Designing a nanobody against a FeoA-like domain

The starting design is a 121-residue nanobody directed at the ferrous iron transporter FeoA-like domain-containing protein from Propionibacteriales. All structures and changes in binding described here are computed, not measured.

Target sequence: MTALTLADAPLATPVTVVHVPLALARQLSRMGLRQGTSFEVVRRSSGGGRVVAVAGSRVALGGSVLRAVAVEVAP

Starting nanobody: EVQLVESGGGLVQPGGSLRLSCAASGSISGVIFKAWYRQAPGKGRELVAGILNNGKTLYADSVKGRFTISRDNAKNTLYLQMNSLRPEDTAVYYCAFRIIIGSDLDQRRYWGQGTLVTVSS

Predicted structure:
């Protein structure tokens, strides 16, 4: 198995972004998802997506984006 | 292939200090996260401290203010300065690097063999 991504992150547990692919970096940064940011996955959404709580907002992310974002469980 | 070798573990009294080193060799051009984990007997391996490639550090609450992670990129070495050690810090400490190999979806975590830290009076 590969290293932890947003697709595999446990719900309601803080995680920190380790890496964002270059192609997605600008888009995700505007949503507050950049290297070093901590947040929680709050629930699943339809189509294999997830909702994250970041920067005081809730943002829905599709499965392909979730699999591309590397995270670590924040201590 | 990446190889990680830890050193600096040992027996120390409560309140003492130790400095762990992790020497990395091999193909390290895709490293995105460098970290120290520890595993106490009968427990799972837990993240103690980590450093991102942009320099941001992460610490477990139990070690904040006592432990400092640092790196020397020229020597490919990761350090953990451990001060004010307590018996509950007793564990095997592992160095780990998280590396992208090829595409962003192909990542591996490489581990050292560990170094034992025992804090006992």
């Amino acid at each position: 198995m590969t290293a932890l991504t947003l697709a595999d992150a446990p719900l309601a547990t803080p995680v920190t972004v380790v890496h964002v692919p270059l192609a997605l970096a600008r888009q995700l940064s505007r949503m507050g998802l950049r290297q070093g940011t901590s947040f929680e996955v709050v629930r699943r959404s339809s189509g294999g997506g997830r909702v994250v709580a970041v920067a005081g907002s809730r943002v829905a992310l599709g499965g392909s984006v979730l699999r591309a974002v590397a995270v670590e469980v924040a201590p | 292939e990446v190889q990680l070798v830890e050193s600096g573990g040992g027996l120390v009294q409560p309140g003492g200090s130790l400095r762990l080193s992790c020497a990395a060799s091999g193909s390290i051009s895709g490293v995105i996260f460098k970290a120290w984990y520890r595993q106490a007997p009968g427990k799972g391996r837990e993240l103690v401290a980590g450093i991102l490639n942009n320099g941001k550090t992460l610490y477990a609450d139990s070690v904040k203010g006592r432990f400092t992670i640092s790196r020397d990129n020229a020597k490919n070495t990761l350090y953990l300065q451990m001060n004010s050690l307590r018996p509950e810090d007793t564990a095997v400490y592992y160095c780990a690097f998280r590396i992208i190999i090829g595409s962003d979806l192909d990542q591996r975590r490489y581990w050292g063999q560990g170094t034992l830290v025992t804090v006992s009076s």

Residues are numbered sequentially along each chain, without an antibody numbering scheme. The nanobody sits across the target's strands and adjoining loops. Its CDR1 residues Ile32 and Phe33 cover target Val18, while CDR2 reaches target Thr16, Gln35 and Gly36. In CDR3, Ile100 and Asp104 meet target His19, and Arg98 and Arg109 form salt bridges with target Glu72. Framework Tyr37 hydrogen-bonds to the same glutamate.

Each step alters the current lead, the best design so far, beginning with this one.

Step 1. How does the Lys56→Thr variant fare against the target compared with the current lead?

Result: It is predicted to fare worse. In CDR2, Lys56 lies against target Gly36 and hydrogen-bonds to its backbone. Threonine may be too short to do the same, though the variant cannot be placed reliably. Lysine stays.

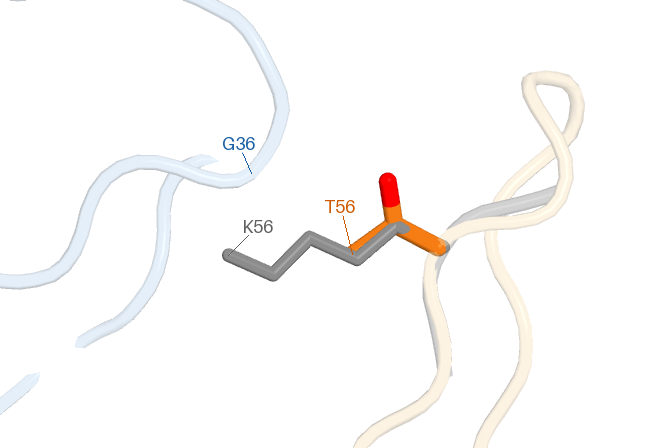
Lys56→Thr overlaid on the lead's pose near target Gly36, with the old side chain gray, the new one orange and the target blue. Here and below, any dashes link polar atoms that lie close in one sampled model; a bond that most other predictions lack is treated as absent in the text.

Step 2. What is Asn53→Phe/Arg98→Glu/Asp104→Ile likely to do to binding?

Result: Likely diminish it greatly, so the set is dropped. In the lead, Asn53 hydrogen-bonds to target Gln35, Asp104 to target His19, and Arg98 to the backbone of target Leu4 and Val71. The variant's pose is uncertain. Removing polar groups and putting a negative charge near target Glu72 could both hurt, but no substitution can be singled out.

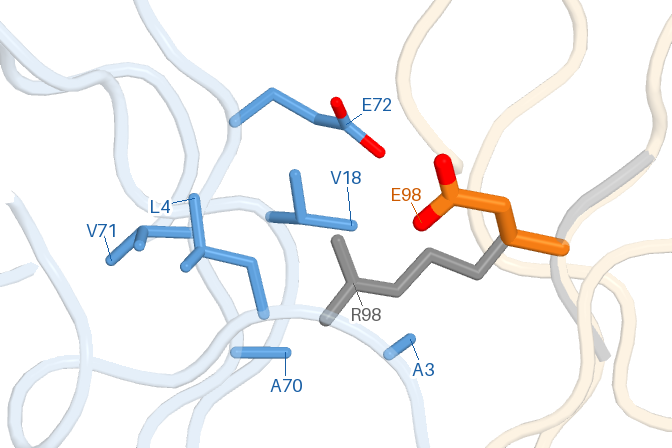
Arg98→Glu overlaid on the lead's pose near target Leu4, Val71 and Glu72.

Step 3. Does Asn53→Asp/Asn54→Ser disrupt the binder's association with the target?

Result: Yes, predicted association weakens, and the lead stands. Both CDR2 asparagines hydrogen-bond to target Gln35, and Asn54 also rests against it. An acid and a shorter serine may match that glutamine's amide less well, although there is no dependable structure to confirm it.

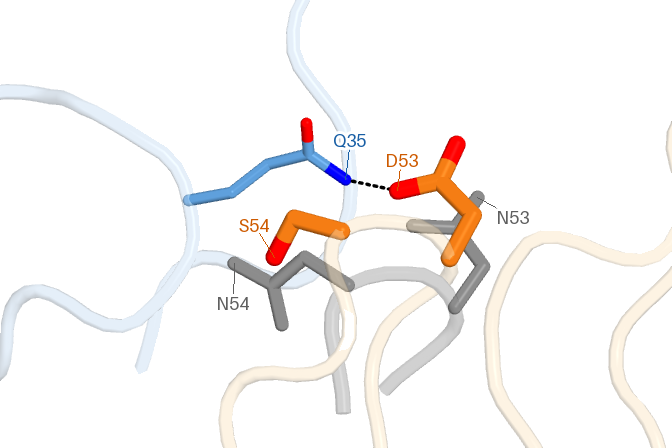
Asn53→Asp/Asn54→Ser beside target Gln35.

Step 4. How does Lys56→Ser/Arg109→Asp compare with the current lead?

Result: It is predicted to fare far worse and is set aside. Its placement is unresolved, but serine probably lacks lysine's reach to target Gly36, and aspartate could repel target Glu72 where Arg109 attracts it. Either or both may be responsible.

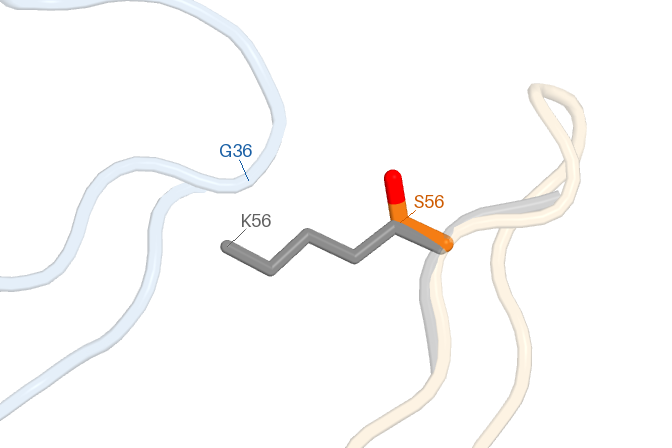
Lys56→Ser overlaid on the lead's pose near target Gly36.

Step 5. What is Phe33→Tyr likely to do to binding?

Result: Likely almost nothing. The CDR1 ring still lies against target Val18 and Glu72, and its new hydroxyl hydrogen-bonds to that glutamate. Binder Leu47 and Leu58 also gain contact with Glu72, but binder Arg98 and Arg109 lose their salt bridges to it. The gains and losses may cancel, and the lead is unchanged.

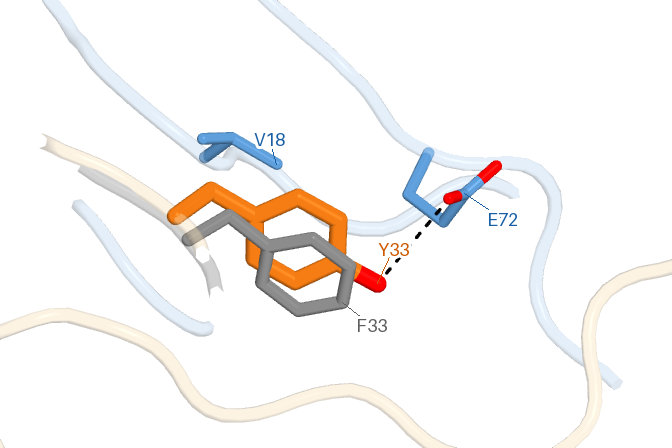
Phe33→Tyr beside target Val18 and Glu72.

Step 6. Does Lys56→His disrupt association with the target?

Result: Yes, severely in the prediction, and no trustworthy pose emerges. Histidine is shorter and stiffer than lysine, and usually uncharged. Together with the threonine result, this suggests that the backbone at target Gly36 suits a long, flexible, positive hydrogen-bond donor. Lys56 is retained.

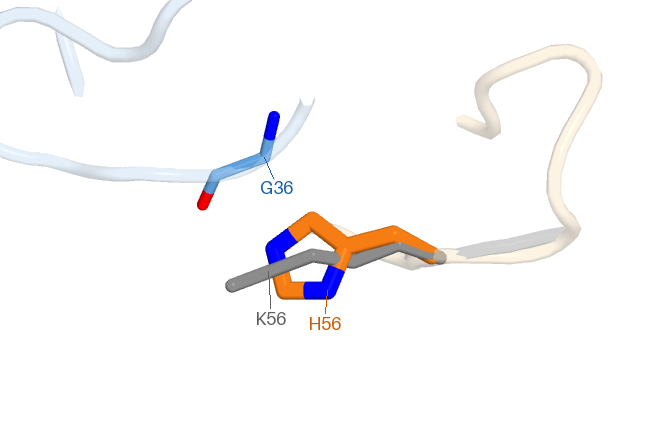
Lys56→His overlaid on the lead's pose near target Gly36.

Step 7. How does Ile100→His/Asp104→Leu fare against the current lead?

Result: Far worse by prediction, so neither is kept. Both original CDR3 residues touch target His19, with Asp104 also hydrogen-bonding to it and contacting target Pro21. The pair swaps the nonpolar and polar roles around that histidine, which may spoil the fit, though the new arrangement is unclear.

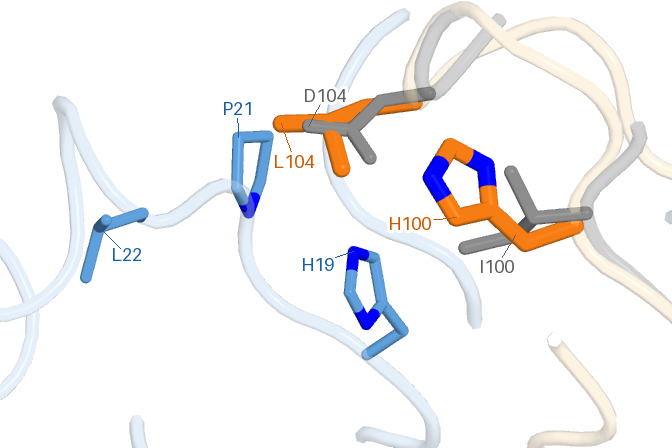
Ile100→His/Asp104→Leu overlaid on the lead's pose near target His19, Pro21 and Leu22.

Step 8. What is Leu58→Val likely to do to binding?

Result: Likely diminish it. Leu58 in CDR2 leans on target Thr16. Valine is also hydrophobic but is a carbon shorter, so it may fail to span the gap. The variant has no reliable pose to check this against, and leucine stays.

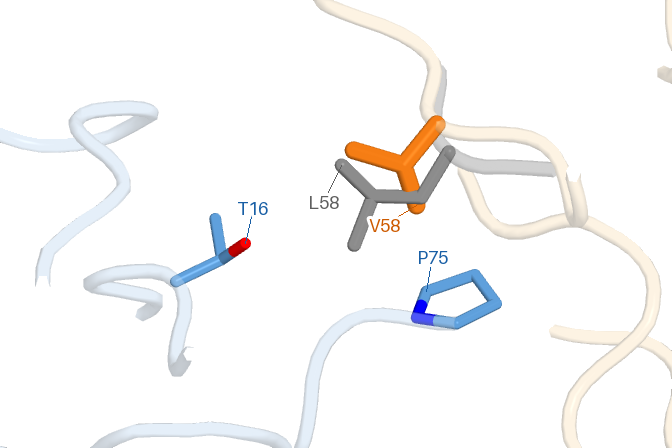
Leu58→Val with target Thr16 and Pro75.

Step 9. Does Asp104→Glu disrupt the binder's association with the target?

Result: No, predicted association is about the same. Glutamate preserves the hydrogen bond to target His19 and the contact with Pro21, and adds a bond to the backbone of target Leu22, while no longer packing against His19. This CDR3 position seems to accept either acid. The lead keeps aspartate.

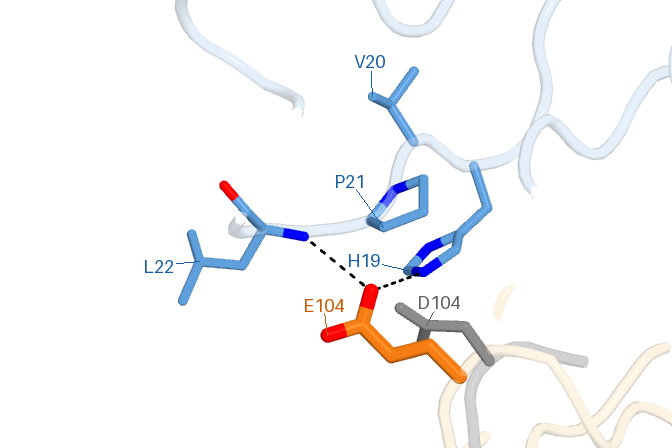
Asp104→Glu with target His19, Val20, Pro21 and Leu22.

Step 10. How does the Leu52→Ile variant compare with the current lead?

Result: It is predicted to fare better and becomes the current lead. In CDR2, leucine touches target Val18 and Gln35, whereas isoleucine touches only Val18. Elsewhere, binder Arg98 gains contact with target Ala70. Branching closer to the backbone may seat the side chain better on the strand, but the contacts alone do not clearly explain the gain.

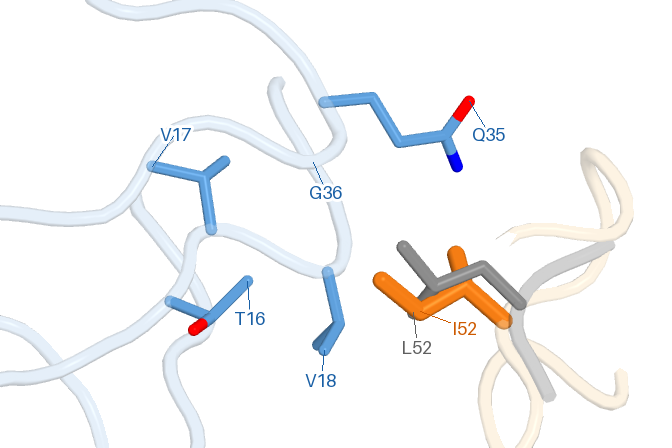
Leu52→Ile with target Thr16, Val18, Gln35 and Gly36.

Step 11. What is Ile32→Leu/Ile52→Val/Leu105→Pro likely to do to binding?

Result: Likely diminish it sharply, and the lead stands. There, Ile32, Ile52 and Leu105 rest on target His19, Val18 and Ala68, respectively. Reshaping the first two could loosen the packing, and proline could distort CDR3. With simultaneous changes and no credible pose, the cause remains open.

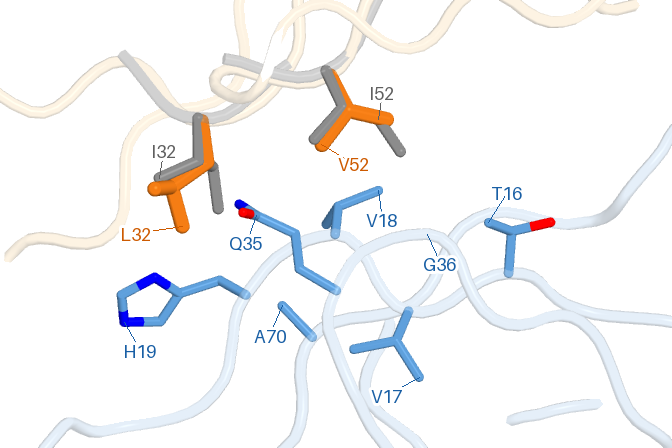
Ile32→Leu/Ile52→Val overlaid on the lead's pose near target Val18, His19 and Gln35.

Step 12. Does Tyr59→Trp/Leu105→Trp disrupt association with the target?

Result: Yes, association is predicted to weaken, and both are discarded. Binder position 59 only grazes target Pro75 with either ring, and Trp105 meets target Ala68 as leucine does. The extra bulk brings no new partners, but the contacts do not account for the decline.

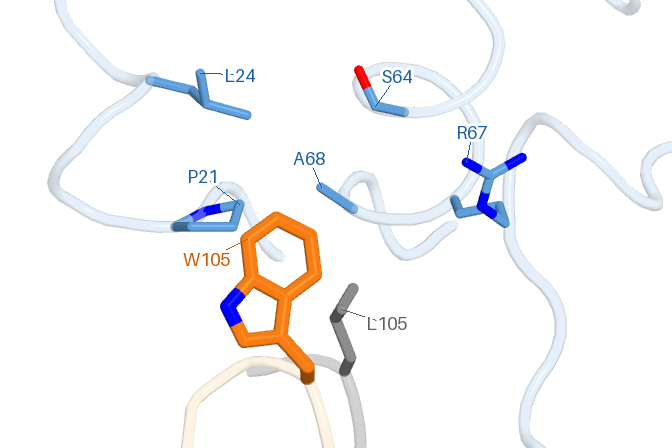
Leu105→Trp with target Pro21, Leu24, Arg67 and Ala68.

Step 13. How does Arg98→Lys fare against the current lead?

Result: It is predicted to fare far worse, with no convincing placement on the target. Arg98 nestles against target Ala3, Leu4 and Ala70, hydrogen-bonds to the backbone of Leu4 and Val71, and pairs with Glu72. Lysine keeps the charge, so the loss suggests that arginine's flat guanidinium group, able to donate hydrogen bonds in several directions, is what matters. Arginine stays.

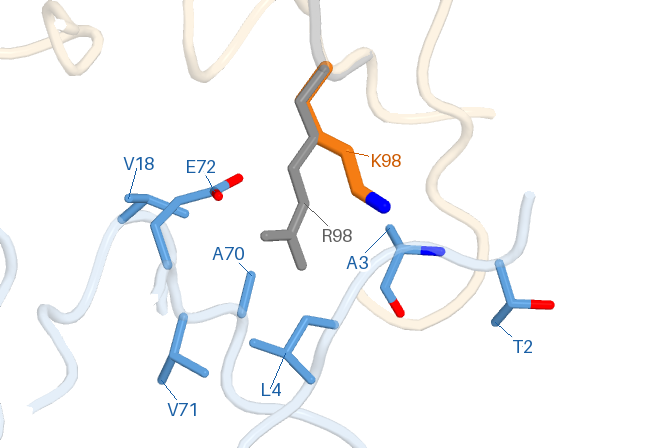
Arg98→Lys overlaid on the lead's pose near target Ala3, Leu4, Ala70, Val71 and Glu72.

Step 14. What is Phe33→Tyr/Ile100→Leu likely to do to binding?

Result: Likely enhance it, and both substitutions enter the lead. Tyr33 adds a hydrogen bond to target Glu72, while Leu100 maintains the contact with target His19. Binder Leu47 and Leu58 close in on Glu72, and binder Asp104 bonds to the backbone of target Leu22.

Binder Arg109 loses its salt bridge and Arg98 sheds some packing, but unlike in step 5, Arg98 keeps its bridge to Glu72. That difference may help. Still, the binder now also carries Ile52, and Leu100 is untested alone, so neither substitution can take sole credit.

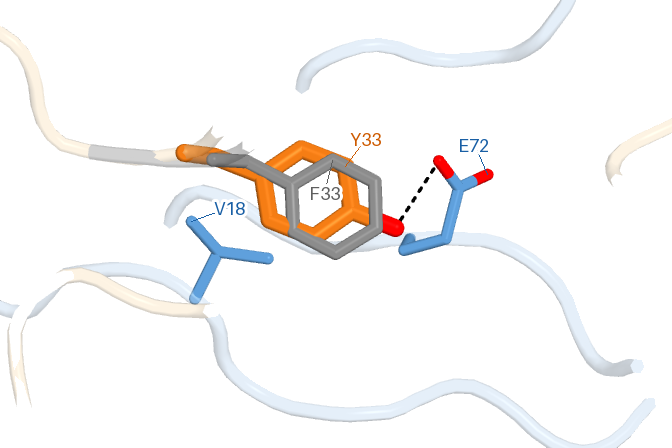
Phe33→Tyr with target Val18 and Glu72.

Step 15. Does Asn53→Ser disrupt the binder's association with the target?

Result: Yes, predicted association falls steeply, and the variant is not adopted. Serine still hydrogen-bonds to target Gln35, and the losses appear elsewhere. Binder Tyr33 loses its hydrogen bond to target Glu72, Arg98 its salt bridge, and Gln107 its bond to the backbone of target Leu4. A small change in CDR2 may shift how the whole nanobody sits.

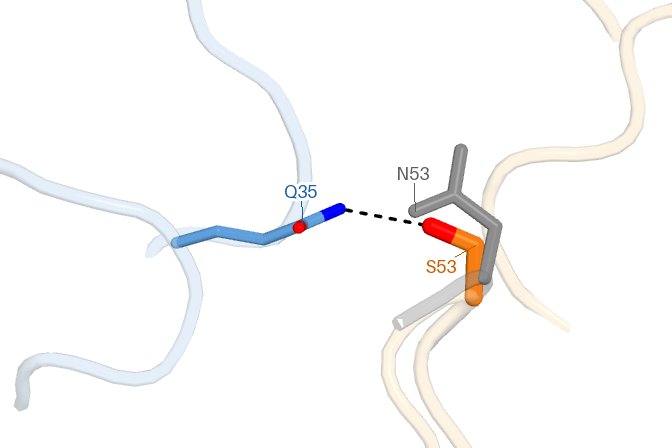
Asn53→Ser beside target Gln35.

Step 16. How does Ser29→Phe/Asn53→Ser/Leu105→Val compare with the current lead?

Result: It is predicted to fare better, and all three are carried forward. Position 29 in CDR1 has no consistent target contact before or after. Ser53 keeps the bond to target Gln35, and Val105 touches target Pro21 and Ala68 as leucine does. Binder Arg109 loses a hydrogen bond to target Thr2, but the losses of step 15 do not recur.

These contacts leave the gain unexplained. Since Ser53 alone is strongly unfavorable, Phe29, Val105 or both presumably compensate, perhaps through loop shape.

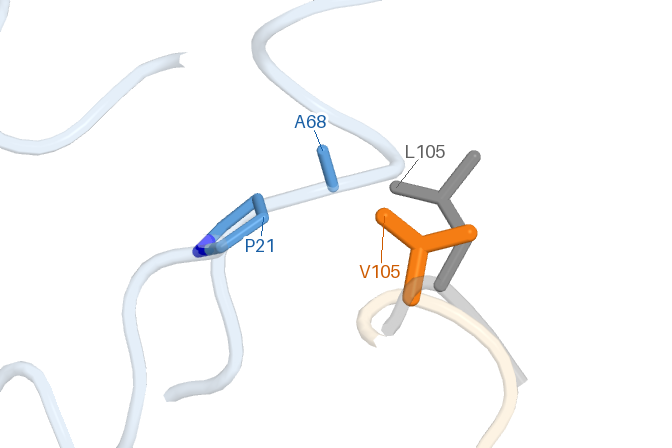
Leu105→Val with target Pro21 and Ala68.

The best design overall carries Ser29→Phe/Phe33→Tyr/Leu52→Ile/Asn53→Ser/Ile100→Leu/Leu105→Val. It is predicted to bind far better than the starting design, with moderate confidence in the modelled interface.

Final nanobody: EVQLVESGGGLVQPGGSLRLSCAASGSIFGVIYKAWYRQAPGKGRELVAGIISNGKTLYADSVKGRFTISRDNAKNTLYLQMNSLRPEDTAVYYCAFRILIGSDVDQRRYWGQGTLVTVSS

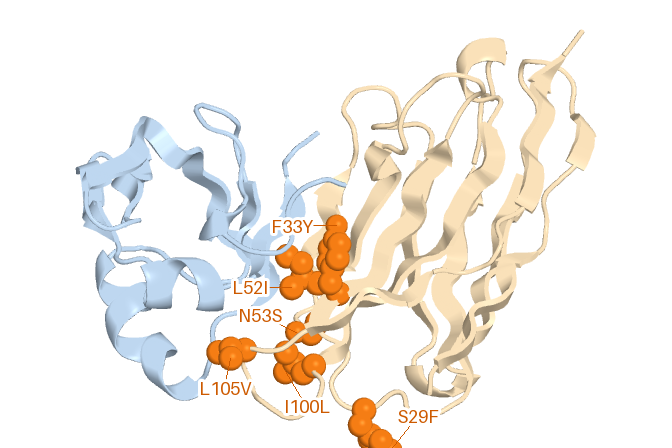
The final complex, with the target pale blue, the binder pale orange and the side chains that differ from the start as orange spheres.

What does this target want from a binder? The predictions favor arginine at binder position 98, linking target Glu72 with the backbone of Leu4 and Val71. In the best design, binder Tyr33 and Tyr37 also hydrogen-bond to that glutamate, while the salt bridge from binder Arg109 appears dispensable.

Along target Thr16, Val18 and His19, they favor closely fitted hydrophobic side chains: the binder's Ile32, Ile52, Leu58 and Leu100. Around these, they favor lysine at 56 for target Gly36, either acid at 104 for target His19, and neutral polar residues at 53 and 54 for target Gln35. Ser53 is favored only in company with Phe29 and Val105, the latter lying against target Pro21 and Ala68.

The predictions argue against lysine at 98, shorter residues at 56 and valine at 58. On the weaker evidence of combined substitutions, they also disfavor acids at 98 or 109, hydrophobic residues at 104, and proline or tryptophan at 105. Even a conservative substitution needs judging in the sequence that will carry it.